Biochemist: The target is a HicA family toxin from a type II toxin-antitoxin system of Phreatobacter sp.: MGRAAKLMAAARSGSSLSFRDFEALLAACGFRLRATSGSHRLWKHEGSGVKLSVQSDGKDAKRYQIRQFLAIVDTHDLTLDER

The starting binder is an antibody Fv, numbered sequentially along each chain: VH: QVQLPESGPRLVKPSETLSLTCSVSGESINREDSEWTWIRQHPGKGLEWIGNIYYKGRTNYSPSLKTRLTISIDTSKNQFYLRLNSATAADTAVYYCAREFDDDDGGGNDGAGLGVWGQGTTVTVSS VL: DIVMTQSPLSLPVTPGEPASISCRSSQSRSQSLINTIIDWYLQKPGQSPQLLIYLTGQRASGVPDRFSGSGSGTYFTLKISRVEAEDVGVYYCMQNMGPPYTFGQGTKVEIK

Where do they meet?

Structural biologist: Mostly along the target's strands, which display Arg32, Arg34, Lys44 and Lys51, and at its loop from Glu46 to Ser48. Heavy-chain Glu32, Asp33, Glu35 and Glu100 form salt bridges with this basic face, while the light chain lies against target Ser37, Leu42 and Lys51. All structures and effects here are computed, with no binding measured.

Biochemist: What does heavy-chain N109R do?

Structural biologist: Predicted binding is unchanged, so the starting design remains the running best. Asn109, in CDR-H3, rests against target Arg34 and Ala35. Arginine gives that up and brings its positive charge near Arg34, apparently at little cost.

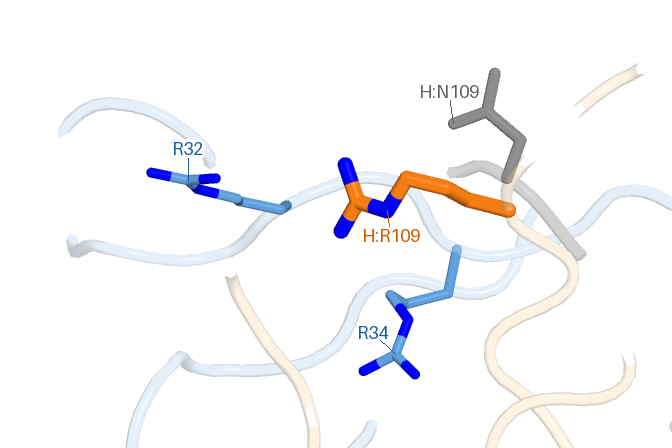
Heavy-chain N109R near target Arg32 and Arg34, with the old binder overlaid on the new pose: old side chain gray, new orange, target residues blue. Throughout, dashed lines are the polar contacts of just the one model drawn; the description keeps to bonds found in a majority of the models.

Biochemist: And heavy-chain Y54W, in CDR-H2?

Structural biologist: Predicted affinity holds steady, and Tyr54 stays. Either ring leans on target Glu46, so the larger one finds no new partner.

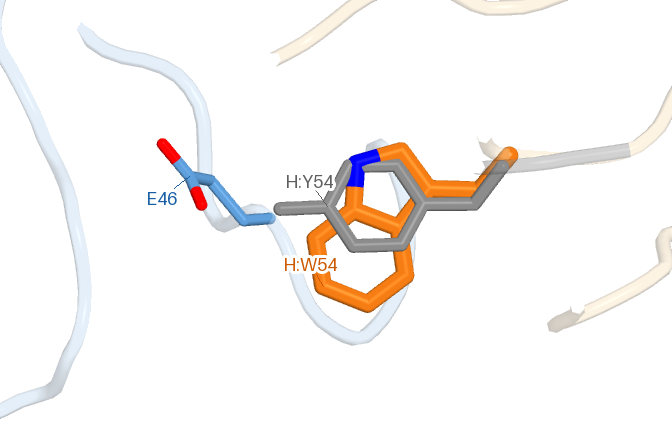
Heavy-chain Y54W beside target Glu46.

Biochemist: What about light-chain Y54W?

Structural biologist: That is predicted to bind more tightly and becomes the running best. This framework tyrosine has no stable target contact, whereas tryptophan reaches Ala35 and Ser37. Neighboring light-chain Leu55 also meets target His40, though heavy-chain Glu100 loses its salt bridge to target Lys44. The broad indole probably helps by covering small residues that tyrosine misses.

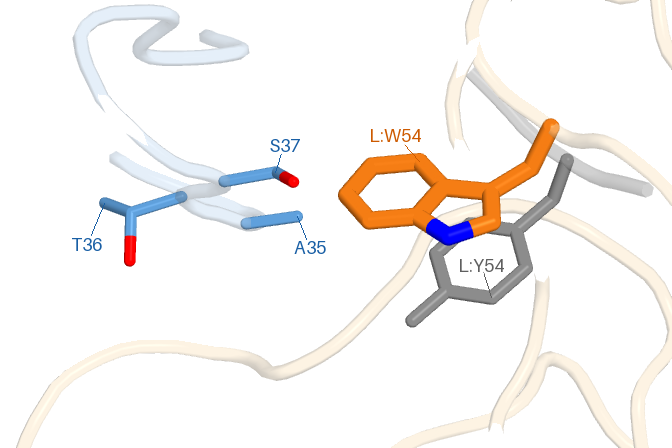
Light-chain Y54W with target Ala35, Thr36 and Ser37.

Biochemist: How does heavy-chain D110Y fare?

Structural biologist: Predicted affinity is about the same, and the mutation is set aside. In CDR-H3, aspartate only grazes target Ala35, while tyrosine sits against it. Elsewhere, heavy-chain Arg58 loses a hydrogen bond to the backbone of target Glu46, possibly offsetting that packing.

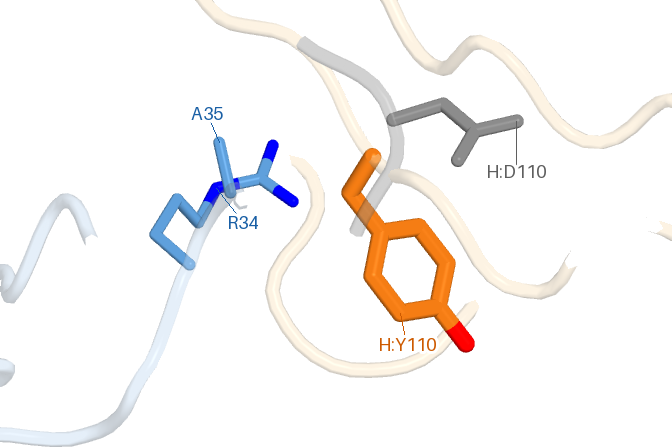
Heavy-chain D110Y near target Arg34 and Ala35.

Biochemist: And light-chain W54N?

Structural biologist: Predicted affinity falls, so tryptophan stays. Asparagine loses the contacts with target Ala35 and Ser37, and light-chain Leu55 leaves target His40. A small polar side chain seems unable to span this gap.

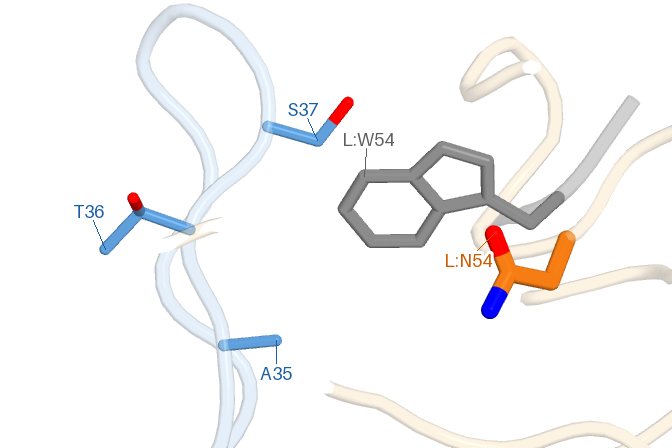
Light-chain W54N with target Ala35, Thr36 and Ser37.

Biochemist: What happens with heavy-chain R58E+E100K and light-chain L55E together?

Structural biologist: Predicted binding is greatly reduced, and the set is dropped. In the running best, Arg58 hydrogen-bonds to the backbone of target Glu46, Glu100 skirts target Lys44 and Lys51, and Leu55 meets target His40. The variant cannot be placed reliably, so its contacts are unknown. Repulsion is plausible, with an acid near Glu46 and a lysine near lysines, but no single mutation can be blamed.

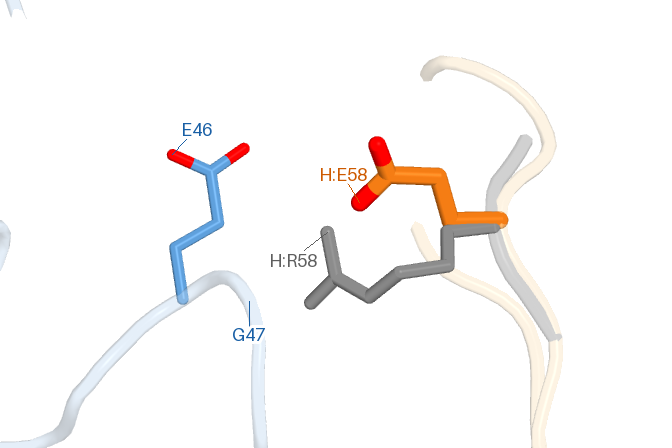
Heavy-chain R58E near target Glu46 and Gly47, with the variant overlaid on the earlier pose.

Biochemist: What about heavy-chain A112L, in CDR-H3?

Structural biologist: It leaves predicted binding unchanged and is not kept. Alanine brushes target Ala35 and Leu42, and leucine makes fuller hydrophobic contact with Leu42. But light-chain Trp54 slips off target Ser37, and gains and losses seem to balance.

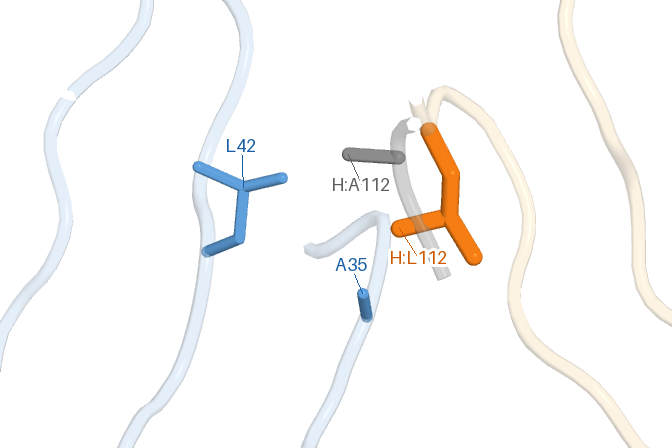
Heavy-chain A112L with target Ala35 and Leu42.

Biochemist: And heavy-chain S34Y+E100Y with light-chain L55I?

Structural biologist: This variant is predicted to bind more weakly and is dropped. Heavy-chain position 34 stays off the target, Tyr100 gains a hydrogen bond to target Lys51, and Ile55 skims target Leu42 where leucine met His40. The binder shifts, and light-chain Trp54 and Gln58 lose their packing against target Ser37, which may outweigh the new bond.

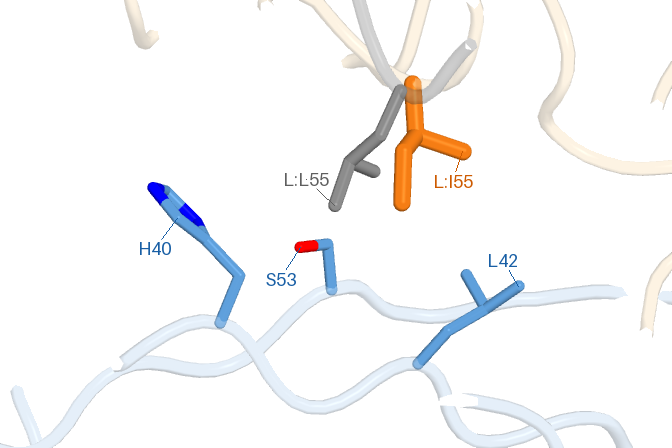
Light-chain L55I with target His40, Leu42 and Ser53.

Biochemist: What does heavy-chain E100W do alone?

Structural biologist: Predicted affinity hardly moves, and glutamate stays. It only skirts target Lys44 and Lys51 here, and tryptophan merely grazes Lys51. Heavy-chain Asp110 picks up a salt bridge to Lys44, perhaps compensating for the missing acid.

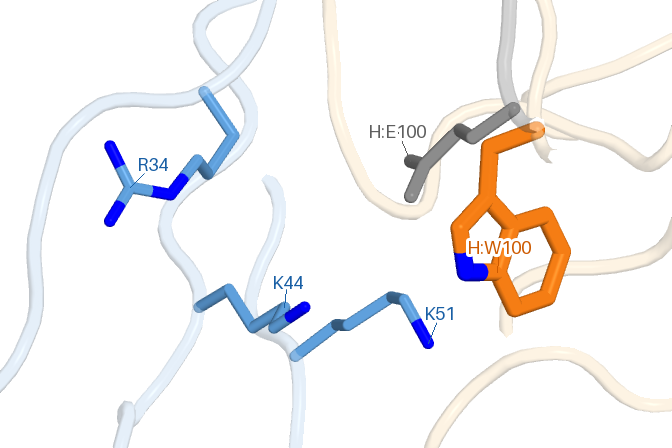
Heavy-chain E100W among target Arg34, Lys44 and Lys51.

Biochemist: And heavy-chain D110L?

Structural biologist: Predicted binding is unchanged, so Asp110 remains. In place of a glancing contact with target Ala35, Leu110 hydrogen-bonds to target Arg34, backbone to backbone. Such a bond needs no particular side chain, which may explain this position's tolerance.

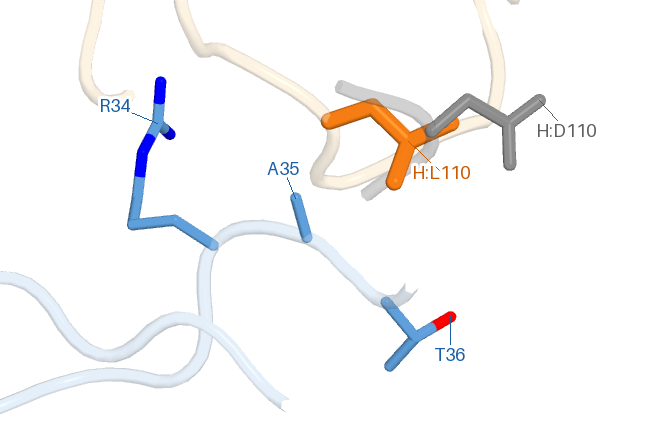
Heavy-chain D110L along target Arg34, Ala35 and Thr36.

Biochemist: How about heavy-chain N109Y?

Structural biologist: The running best stands, with predicted affinity level. Asn109 has no lasting target contact in this design, and tyrosine just reaches Thr36. Heavy-chain Glu100 regains its bridge to target Lys44, without evident benefit.

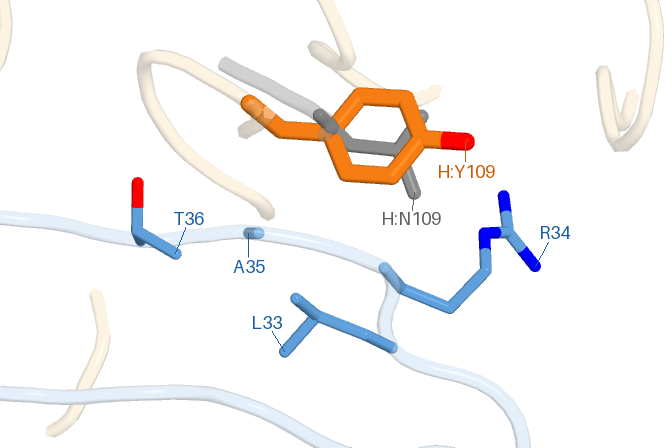
Heavy-chain N109Y near target Leu33 through Thr36.

Biochemist: What comes of heavy-chain D102N with light-chain W54L+N96H?

Structural biologist: Predicted affinity decreases sharply, and the set is discarded. Asn102 sits closer against target Arg34 than aspartate does, and His96 keeps asparagine's hydrogen bonds to target Lys51. Leu54, however, loses target Ala35 and Ser37, and the binder moves. Losing tryptophan probably contributes, given W54N, though the other mutations may too.

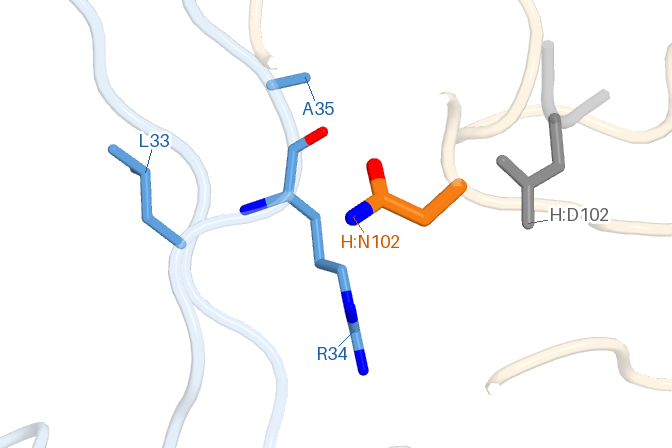
Heavy-chain D102N near target Leu33, Arg34 and Ala35, with the old binder overlaid on the new pose.

Biochemist: And heavy-chain E35Y with light-chain L33Q+P99V?

Structural biologist: It is predicted to bind far more weakly and is not carried forward. Beforehand, Glu35 pairs with target Lys44, Leu33 lies against target Arg67 and Gln68, and Pro99 covers target Gly49. The variant's position is too uncertain to read contacts from. Removing a charge partner and altering the nonpolar contacts could each matter.

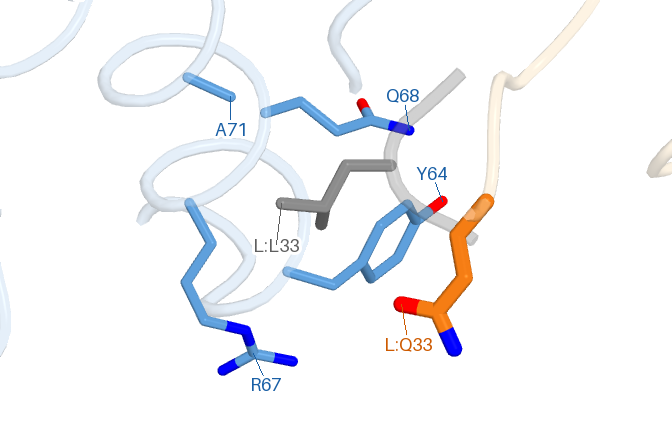
Light-chain L33Q near target Tyr64, Arg67, Gln68 and Ala71, with the variant overlaid on the earlier pose.

Biochemist: What does heavy-chain N60L do?

Structural biologist: Predicted affinity rises substantially, giving a new running best. This CDR-H2 asparagine has no regular partner, while leucine settles against target Ser48. Heavy-chain Glu35 and Tyr54 also engage target Arg34, although hydrogen bonds to target Glu46 and Lys51 are lost. Leucine probably offers the loop a surface that is cheaper to bury than an amide, and the wider rearrangement may help.

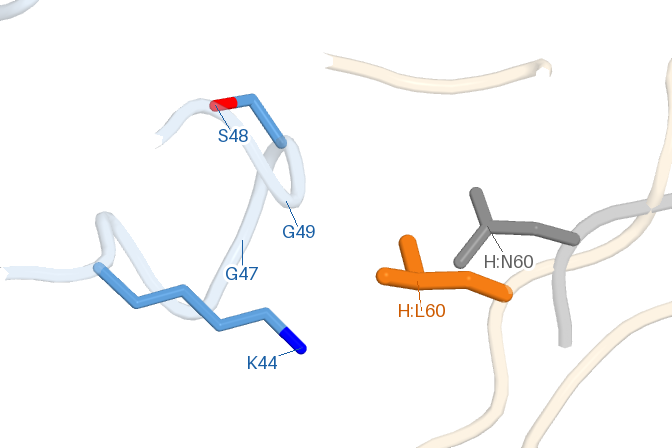
Heavy-chain N60L with target Lys44, Gly47, Ser48 and Gly49.

Biochemist: And light-chain N35R, in CDR-L1?

Structural biologist: Predicted binding is unchanged, and asparagine stays. Both residues hydrogen-bond to the backbone of target Lys51. Arginine also reaches target Leu52 and Ile72, and the contacts don't explain why that adds nothing.

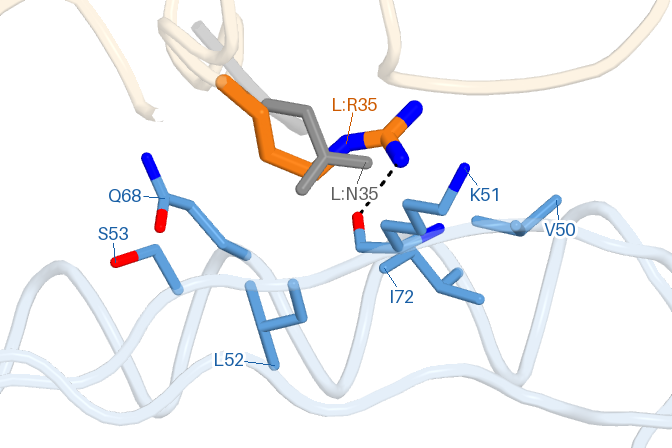
Light-chain N35R with target Val50 through Ser53, Gln68 and Ile72.

Biochemist: What about heavy-chain D33E with light-chain L55N+M97F?

Structural biologist: Predicted affinity stays similar, so none is kept. The heavy-chain acid switches its salt bridge from target Arg32 to Arg34. Asn55 trades packing against target His40 for a hydrogen bond to Ser53. Phe97 preserves methionine's backbone pairing with target Lys51 and adds contact with Val50 and Ile72. Individual effects could be cancelling.

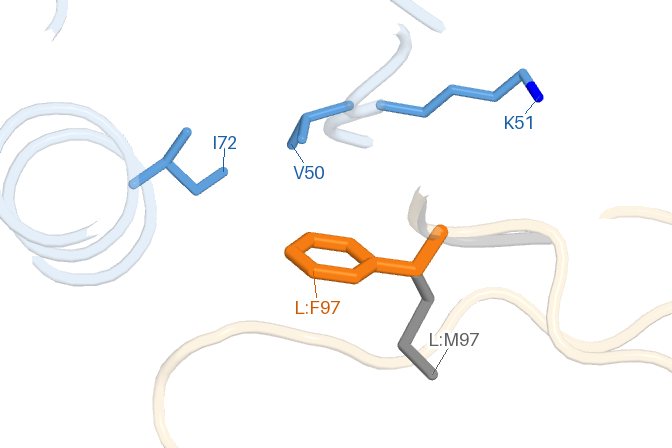
Light-chain M97F with target Val50, Lys51 and Ile72.

Biochemist: And heavy-chain Y54F+L60Y+F101V?

Structural biologist: Predicted binding is reduced, and the running best stands. Phe54 lacks the hydroxyl for tyrosine's hydrogen bond to target Arg32, and moves from Arg34 to Glu46. Val101 loses phenylalanine's contact with target Arg34. Tyr60 keeps target Ser48 and adds Gly49 and a bond to Glu46's backbone. Reduced aromatic cover for the arginines is a possible cause, but this step doesn't isolate it.

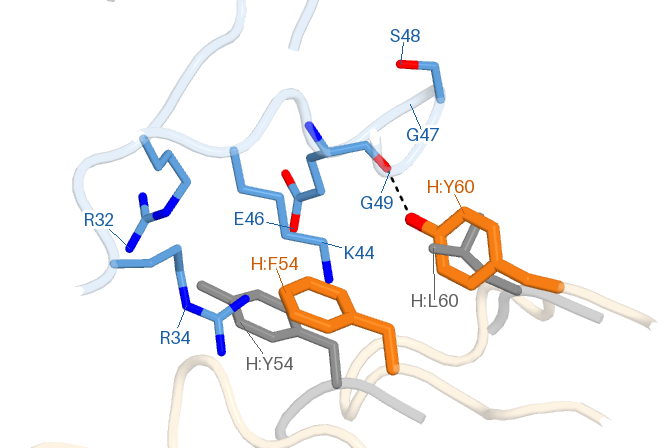
Heavy-chain L60Y and Y54F with target Arg32, Arg34, Lys44 and Glu46 through Gly49.

Biochemist: How does heavy-chain E35D+D104Y+D110Y fare?

Structural biologist: Predicted binding is improved, and this becomes the running best. In CDR-H1, Asp35 keeps glutamate's salt bridges to target Arg34 and Lys44, still near the like-charged Glu46. Position 104 stays clear of the target. Position 110 goes from brushing target Thr36 to backbone pairing with it, and heavy-chain Phe101 gains contact with target Lys51. D110Y alone was neutral in an earlier background, so the credit belongs to the combination.

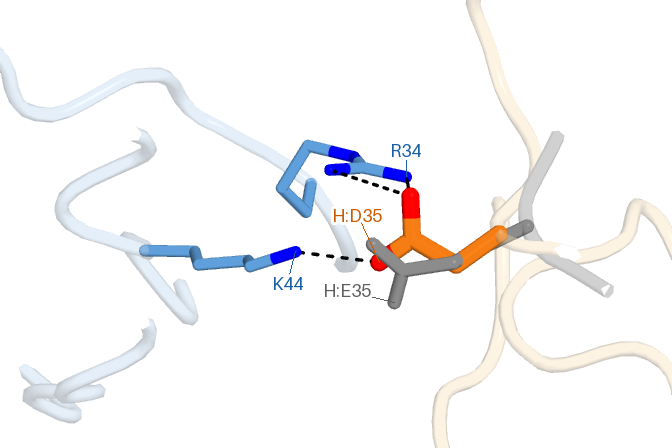
Heavy-chain E35D with target Arg34 and Lys44.

Biochemist: Which design is best overall?

Structural biologist: That one, with light-chain Y54W and heavy-chain E35D+N60L+D104Y+D110Y. It is predicted to bind far more tightly than the start, with a confidently modelled interface: VH: QVQLPESGPRLVKPSETLSLTCSVSGESINREDSDWTWIRQHPGKGLEWIGNIYYKGRTLYSPSLKTRLTISIDTSKNQFYLRLNSATAADTAVYYCAREFDDYDGGGNYGAGLGVWGQGTTVTVSS VL: DIVMTQSPLSLPVTPGEPASISCRSSQSRSQSLINTIIDWYLQKPGQSPQLLIWLTGQRASGVPDRFSGSGSGTYFTLKISRVEAEDVGVYYCMQNMGPPYTFGQGTKVEIK

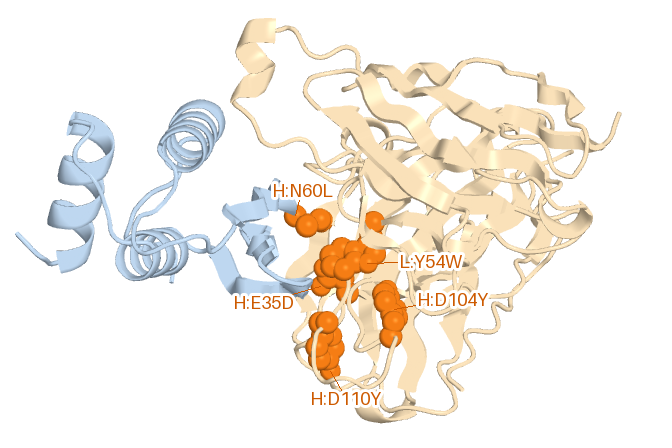
The final complex, target pale blue and binder pale orange, with side chains that differ from the start as orange spheres.

Biochemist: So what does this target want from a binder?

Structural biologist: The predictions most clearly favor tryptophan at light-chain 54, over target Ala35 and Ser37, and leucine at heavy-chain 60, against target Ser48 and Gly49. Both create contact where there was none.

With less direct evidence, they favor an acid at heavy-chain 35 for target Arg34 and Lys44, and aromatics at heavy-chain 54 and 101 beside target Arg32 and Arg34. Target Lys51 is a hub, held by heavy-chain Glu100 and Phe101 and by light-chain Asn96, Tyr101 and the backbone of Met97.

They argue against shrinking light-chain Trp54 and, more tentatively, against charge reversals that bring like charges together. Extra bulk alone at heavy-chain 109, 110 or 112 brings no predicted gain.